Mutating a nanobody against a bacterial transcriptional regulator

The target is a transcriptional regulator from Acidithiobacillaceae, or possibly one domain of it.

Its sequence: MNLISYLDEFGNSALAQALGVTPSLISQWKTGRRNISPESAIRIERATAGAVTRAELRPDIFGPLHHEPQDRGAA

The binder is a nanobody, numbered sequentially along its chain, which starts as: QVQLQESGGGLVMTGGSLRLSCAVSGRTRGIFAYAWFRQAPGKEREFVSGMFVASGRTYSADSVKDRFTISRDKTKNTVYLQMNSLKPEDTAVYYCAATKIVGADVLTNIGAYAYWGQGTQVTVSS

This is the structural model for those sequences.
Amino acid sequence: MNLISYLDEFGNSALAQALGVTPSLISQWKTGRRNISPESAIRIERATAGAVTRAELRPDIFGPLHHEPQDRGAA
Amino acid sequence: QVQLQESGGGLVMTGGSLRLSCAVSGRTRGIFAYAWFRQAPGKEREFVSGMFVASGRTYSADSVKDRFTISRDKTKNTVYLQMNSLKPEDTAVYYCAATKIVGADVLTNIGAYAYWGQGTQVTVSS
Repeated sequence: MNLISYLDEFGNSALAQALGVTPSLISQWKTGRRNISPESAIRIERATAGAVTRAELRPDIFGPLHHEPQDRGAA
Repeated sequence: QVQLQESGGGLVMTGGSLRLSCAVSGRTRGIFAYAWFRQAPGKEREFVSGMFVASGRTYSADSVKDRFTISRDKTKNTVYLQMNSLKPEDTAVYYCAATKIVGADVLTNIGAYAYWGQGTQVTVSS
């Protein structure tokens, strides 16, 4: 699930406590005011037990489309 | 406030099956995980099987891994424990529990669970 939907259901404070960060940082990630580092994306995935994945948070780094072009001739 | 109520316990023969139910009500928003714990006479309460709500991923203790399955019906807001191939050593009071504490290590941590049912007795006879 995406981070916005996760935080709407589970709240900012619980995730902030699990990560050892401020609720303000969580809010900045939610609104896009601050980029989520690759390291933070991994930590969010682990803390949420896979509910919010690193590929969802940083598709430019962890997404399947980053590594291979779409196969337009075979598909 | 979250209320949990177990049902489905009883007497069953070795090798038999039971399905436990846990009806969940109250302020259920923000529940991170559900789990089943059990307590045999003279023993400590122990983790049996658990589920992360958001991902649906499940884990079971090694002693029950291939025999017990936790599941959830979101529509009925009910958590289940399917118990197959039951053995006399599975005899215990089974408790449903819930937590709003977030973390990968939370699932098996009995101290993370603030909400508990009253328990249901499972007795497996030879």

The site combines helical target residues (Tyr6, Asp8, Glu9, Phe10, Ala14, Ala18, Arg46, Ala47 and Thr48) with Met1, Ala49 and Ala51 in loops. With so many alanines, much of it offers only methyl groups and backbone. All structures and binding outcomes here come from a prediction model, and none has been measured in an assay. Each design is made from the best design so far and compared with it.

We begin with F52Y and A112K. The nanobody's Phe52, in the CDR2 loop, rests on the target's Ala49, while Ala112 in CDR3 has no steady contact with the target. The pair is predicted to be beneficial, and both mutations are kept. Tyr52 still rests on Ala49, and Lys112 makes no lasting contact. Both add polarity, but the contacts do not explain the gain or show which is responsible.

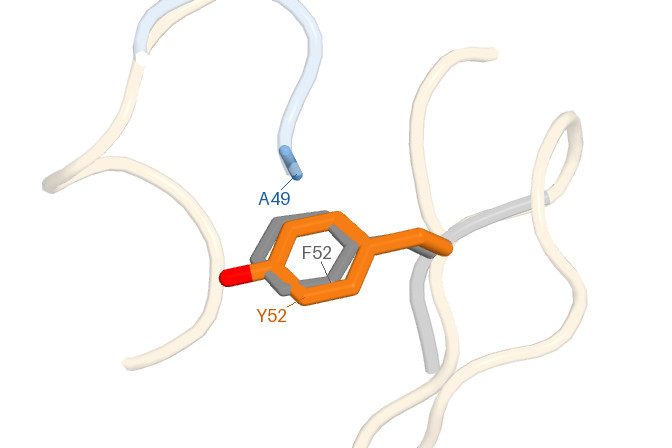
F52Y beside the target's Ala49, with the old side chain in gray, the new one in orange and target residues in blue. Dashes in these pictures mark polar contacts in a single prediction; the description keeps to bonds found in a majority of the models.

G103L replaces a CDR3 glycine whose backbone hydrogen-bonds to the backbone of the target's Ala47. By the model, this design is far less likely to bind. It has no reliable placement on the target. Backbones must come close to share a hydrogen bond, and glycine, lacking a side chain, probably allows an approach that leucine blocks.

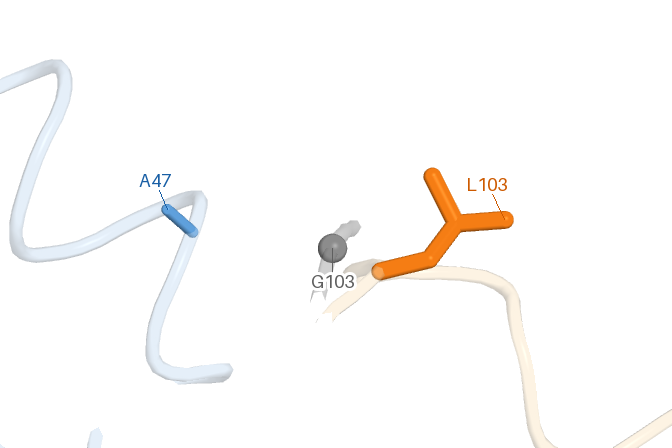
G103L with the target's Ala47.

R57Q changes a CDR2 arginine that only grazes the target's Ala49 and Gly50. The mutation is predicted to be neutral and is not kept. Gln57 brushes Ala49, while the nanobody's Val53 gains packing against the target's Phe10, and its Val102 against Ala47. The positive charge seems dispensable in this setting.

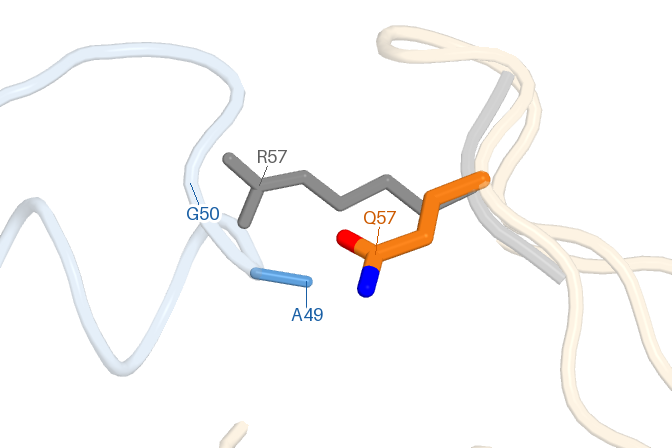
R57Q near the target's Ala49 and Gly50.

Y52W and R57Y alter two CDR2 residues together: Tyr52, which lies on the target's Ala49, and Arg57, which skims Ala49 and Gly50. The calculation strongly disfavors the result. The model cannot settle on a bound arrangement. A larger ring at 52 and a new one at 57 may crowd this small target loop, though either could be the cause alone.

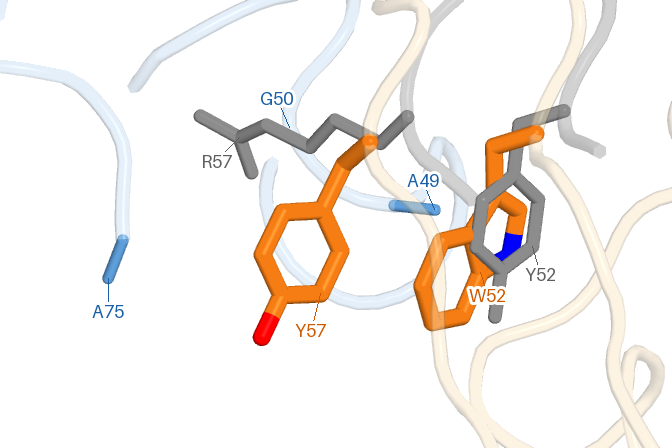
Y52W and R57Y with the target's Ala49, Gly50 and Ala75.

G30E comes with R57L. Gly30, in CDR1, lightly touches the target's Glu9 and Phe10, and Arg57 has its faint contact with Ala49 and Gly50. This design comes out about level in the prediction, so neither mutation stays. Glu30 leans on Phe10, Leu57 grazes Ala49, and the extra packing by Val53 and Val102 reappears. More contact does not necessarily improve the prediction.

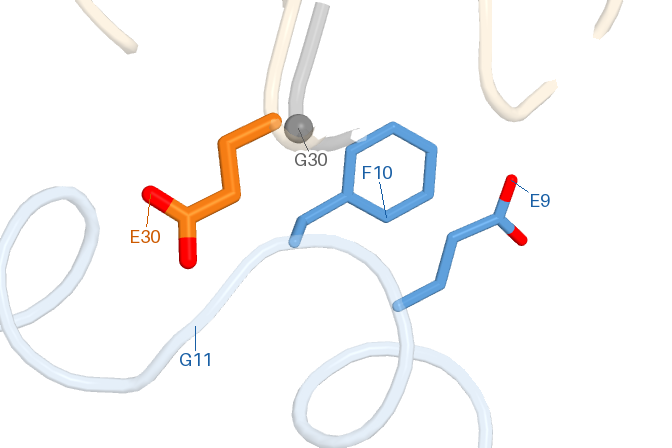
G30E beside the target's Glu9, Phe10 and Gly11.

I31M and A104L change residues with only slight contacts, CDR1's Ile31 with the target's Phe10 and CDR3's Ala104 with Arg46 and Ala47. Together they are computed to be highly unfavorable. No dependable complex emerges. Leucine might disturb the neighboring Gly103, or flexible methionine might support CDR1 less well than isoleucine, but the effects cannot be separated.

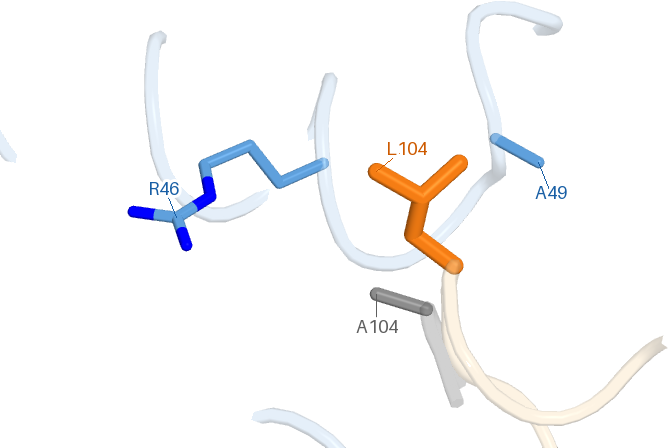
A104L with the target's Arg46 and Ala49.

Next come G30T and V102Y. Gly30 skims the target's Glu9 and Phe10, while Val102 in CDR3 sits against Ala14 and Ala18. The design falls far behind in the prediction. Its position on the target becomes uncertain. A tyrosine ring may be too large for the space against the helix, although threonine could also restrict the CDR1 backbone.

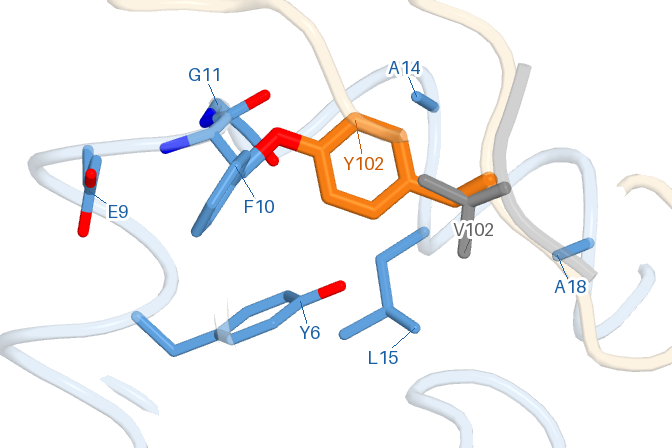
V102Y among the target's Tyr6, Glu9, Phe10, Gly11, Ala14, Leu15 and Ala18.

L107I swaps a CDR3 leucine that has no persistent target contact for its isomer. The calculation has no real preference, and leucine stays. Ile107 also stays clear of the target, as might be expected of so mild a change. Val53 and Val102 show the same added packing seen in other neutral designs, suggesting that these contacts come and go easily.

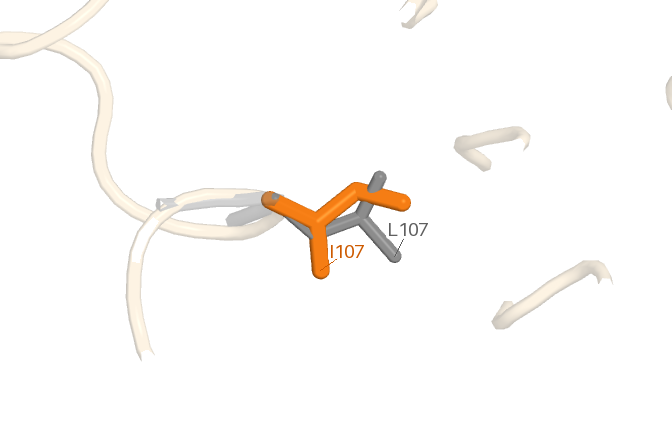
L107I, with no target residue close enough to be drawn.

R29K and V53T are made together. Arg29 in CDR1 hydrogen-bonds to the backbone of the target's Asp8 and packs against Glu9, while Val53 in CDR2 only brushes Phe10 in the best design so far. The calculation favors this pair, and both carry forward. Lys29 keeps arginine's contacts and a positive charge suited to this acidic patch, and Thr53 still brushes Phe10. The nanobody's Gly30 now forms a backbone-to-backbone hydrogen bond with Glu9. That bond may account for the gain, though neither mutation can be credited alone.

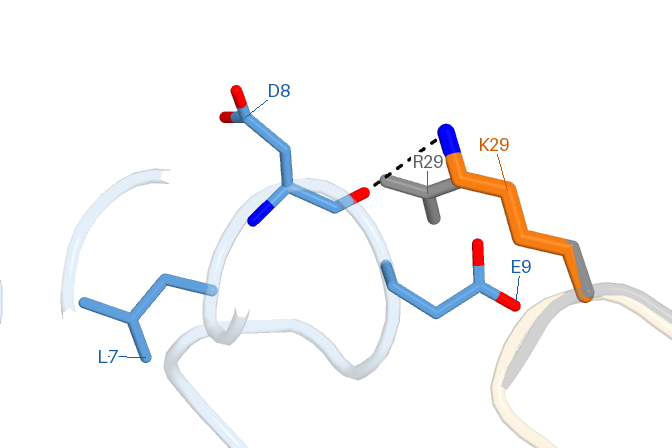
R29K alongside the target's Leu7, Asp8 and Glu9.

V102A trims the CDR3 valine, which by now packs against the target's Ala14, Ala18 and Ala47. The model makes this design more likely to bind, and it becomes the best design so far. Ala102 touches those residues and Tyr6 only lightly. Since the mutation stands alone, the gain belongs to it. A smaller side chain probably lets the loop settle more comfortably, a reading that also fits the earlier result with tyrosine.

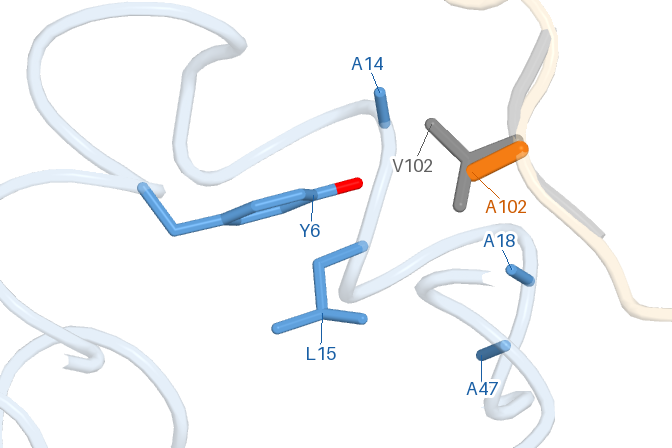
V102A surrounded by the target's Tyr6, Ala14, Leu15, Ala18 and Ala47.

T53H puts a ring where the nanobody's threonine just reaches the target's Phe10. It is predicted to be strongly deleterious. His53 packs on Phe10 and hydrogen-bonds to Glu9, but the backbone bond between Gly30 and Glu9 disappears. The larger side chain seems to win its own contacts at the expense of a more valuable one in CDR1.

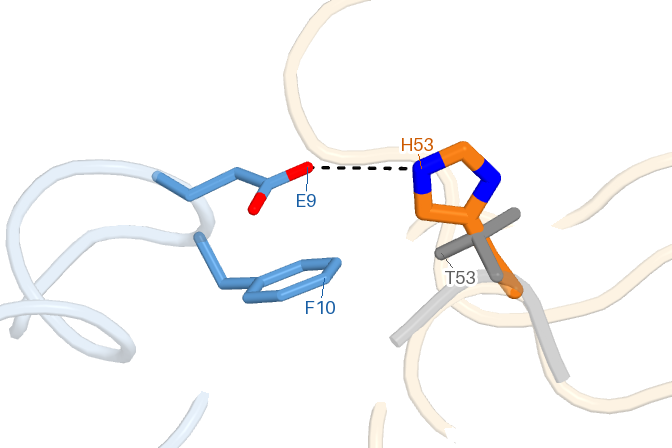
T53H next to the target's Glu9 and Phe10.

Y52F and A102V restore two starting residues. Tyr52 lies against the target's Ala49, and Ala102 lightly touches Tyr6, Ala14, Ala18 and Ala47. This combination comes out well behind in the prediction. Phe52 keeps the Ala49 contact, and Val102 presses on Ala14 and Ala18 again. The loss agrees with the preference for alanine at 102, though removing the hydroxyl at 52 may contribute.

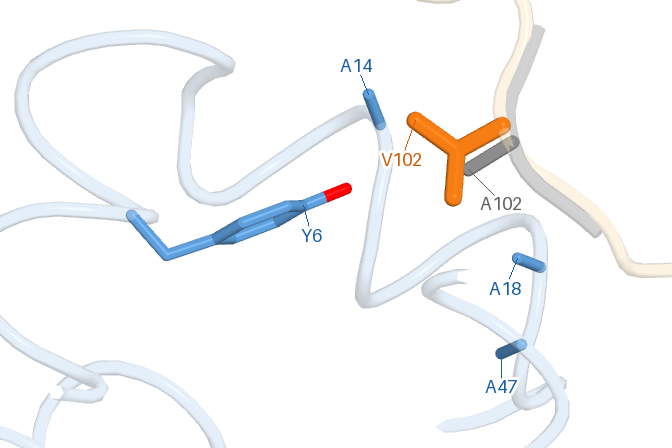
A102V with the target's Tyr6, Ala14, Ala18 and Ala47.

I31V shortens the nanobody residue that grazes the target's Phe10, and A104I enlarges one that now packs against Arg46. Their joint effect is predicted to be neutral, and neither is adopted. Val31 still grazes Phe10. Ile104 packs on Arg46 and Ala49 and makes a backbone-to-backbone hydrogen bond with Arg46. Position 104 can therefore hold a larger residue here, so size alone is a poor explanation for the earlier loss involving leucine.

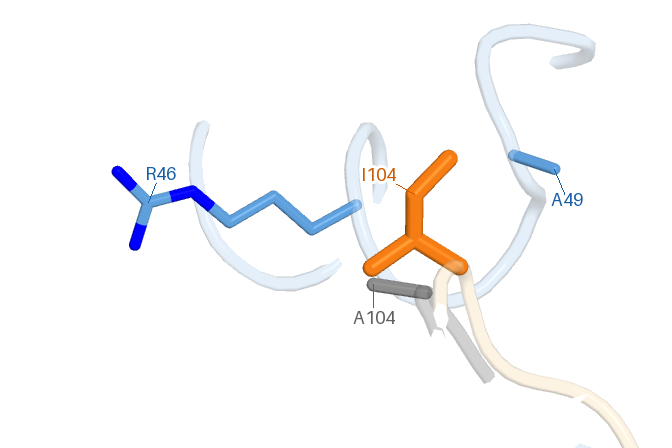
A104I beside the target's Arg46 and Ala49.

Y52H exchanges the tyrosine resting on the target's Ala49 for a smaller polar ring. By the model, the design is about as likely to bind as before, and tyrosine remains. His52 covers Ala49 too. A flat ring with a polar group appears sufficient, without any need for tyrosine's particular hydroxyl.

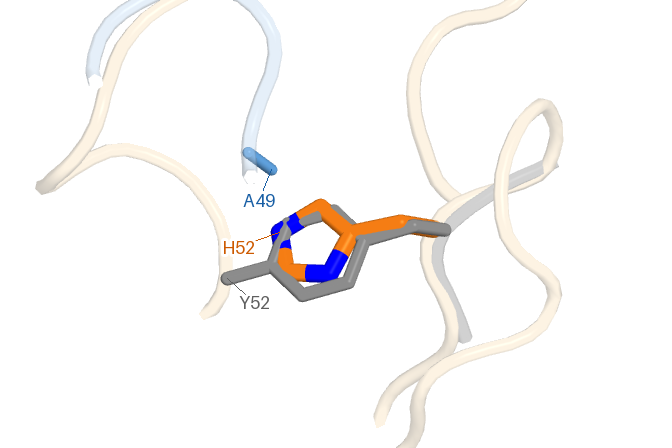
Y52H against the target's Ala49.

A54L enlarges a CDR2 alanine that packs against the target's Phe10. The change is computed to be very unfavorable. The model no longer places the nanobody with confidence. Leucine is often a good partner for an aromatic ring, but a methyl group already reaches this one, and there is probably no room for more.

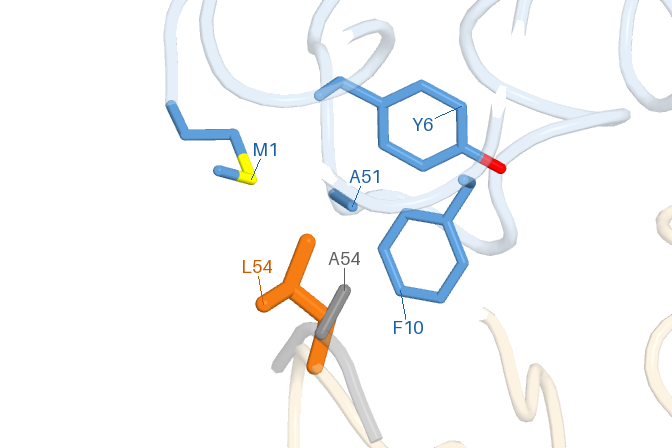
A54L among the target's Met1, Tyr6, Phe10 and Ala51.

Y52F is now paired with G103K. Tyr52 covers the target's Ala49, and Gly103 holds the backbone bond to Ala47. The calculation disfavors this design by a wide margin. Phe52 stays on Ala49, but Lys103 has no steady contact, and Gly30 loses its bond to Glu9. The nanobody's Phe32 moves from the target's Thr48 to Tyr6 and Phe10, and its Ser55 hydrogen-bonds to the Ala49 backbone. The interface seems to have shifted, plausibly because lysine, like leucine, does not fit at 103, although Y52F may share the blame.

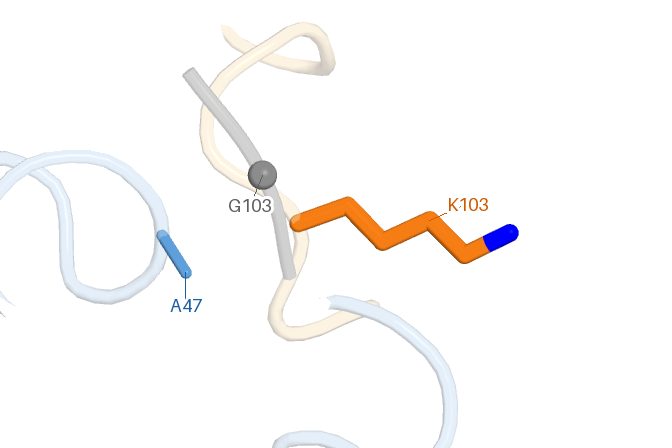
G103K with the target's Ala47.

G30S and R57T each change a hydrogen-bonding residue. In the best design so far, Gly30 uses its backbone to bond with the target's Glu9, and Arg57 now bonds to the backbone of Ala49. The model rates the pair much less likely to bind. Ser30 packs against Phe10 without the bonds to Glu9, and Thr57 has no stable contact. Both positions tolerated substitution before these bonds formed, so their value probably depends on the rest of the design. Which loss matters more is unresolved.

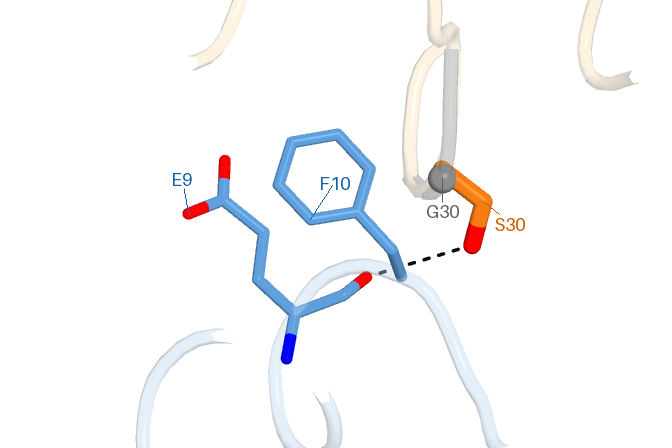
G30S near the target's Glu9 and Phe10.

The best design overall carries R29K, F52Y, V53T, V102A and A112K. It comes out far ahead of the starting nanobody in the prediction, with a confidently modelled interface.

Its sequence: QVQLQESGGGLVMTGGSLRLSCAVSGRTKGIFAYAWFRQAPGKEREFVSGMYTASGRTYSADSVKDRFTISRDKTKNTVYLQMNSLKPEDTAVYYCAATKIAGADVLTNIGKYAYWGQGTQVTVSS

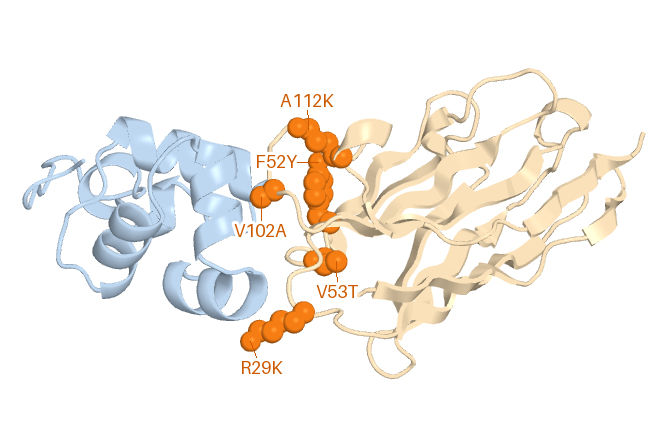
The final complex, with the target in pale blue, the nanobody in pale orange and side chains that differ from the start as orange spheres.

For this target, the predictions favor a close fit built on small residues and hydrogen bonds to the backbone. In the nanobody, that means glycine at 103 to meet the target's Ala47, glycine at 30 to meet Glu9, alanine at 54 against Phe10, and alanine over valine at 102. Around these, the favored design has long, positively charged residues reaching the target's backbone, Lys29 at Asp8 and Arg57 at Ala49. Its Phe32 packs on Thr48, though that residue was never varied, and its Ala104 on Arg46, where isoleucine also fits when paired with Val31. At 52, tyrosine or histidine serves to cover Ala49, and a compact residue such as threonine suits 53.

The predictions argue against added bulk at 53, 54, 102 and 103 and, less certainly, against large rings at 52 and 57 together. A new side-chain contact is a poor trade, by the model, when it costs the backbone bonds to the target's Glu9 or Ala47.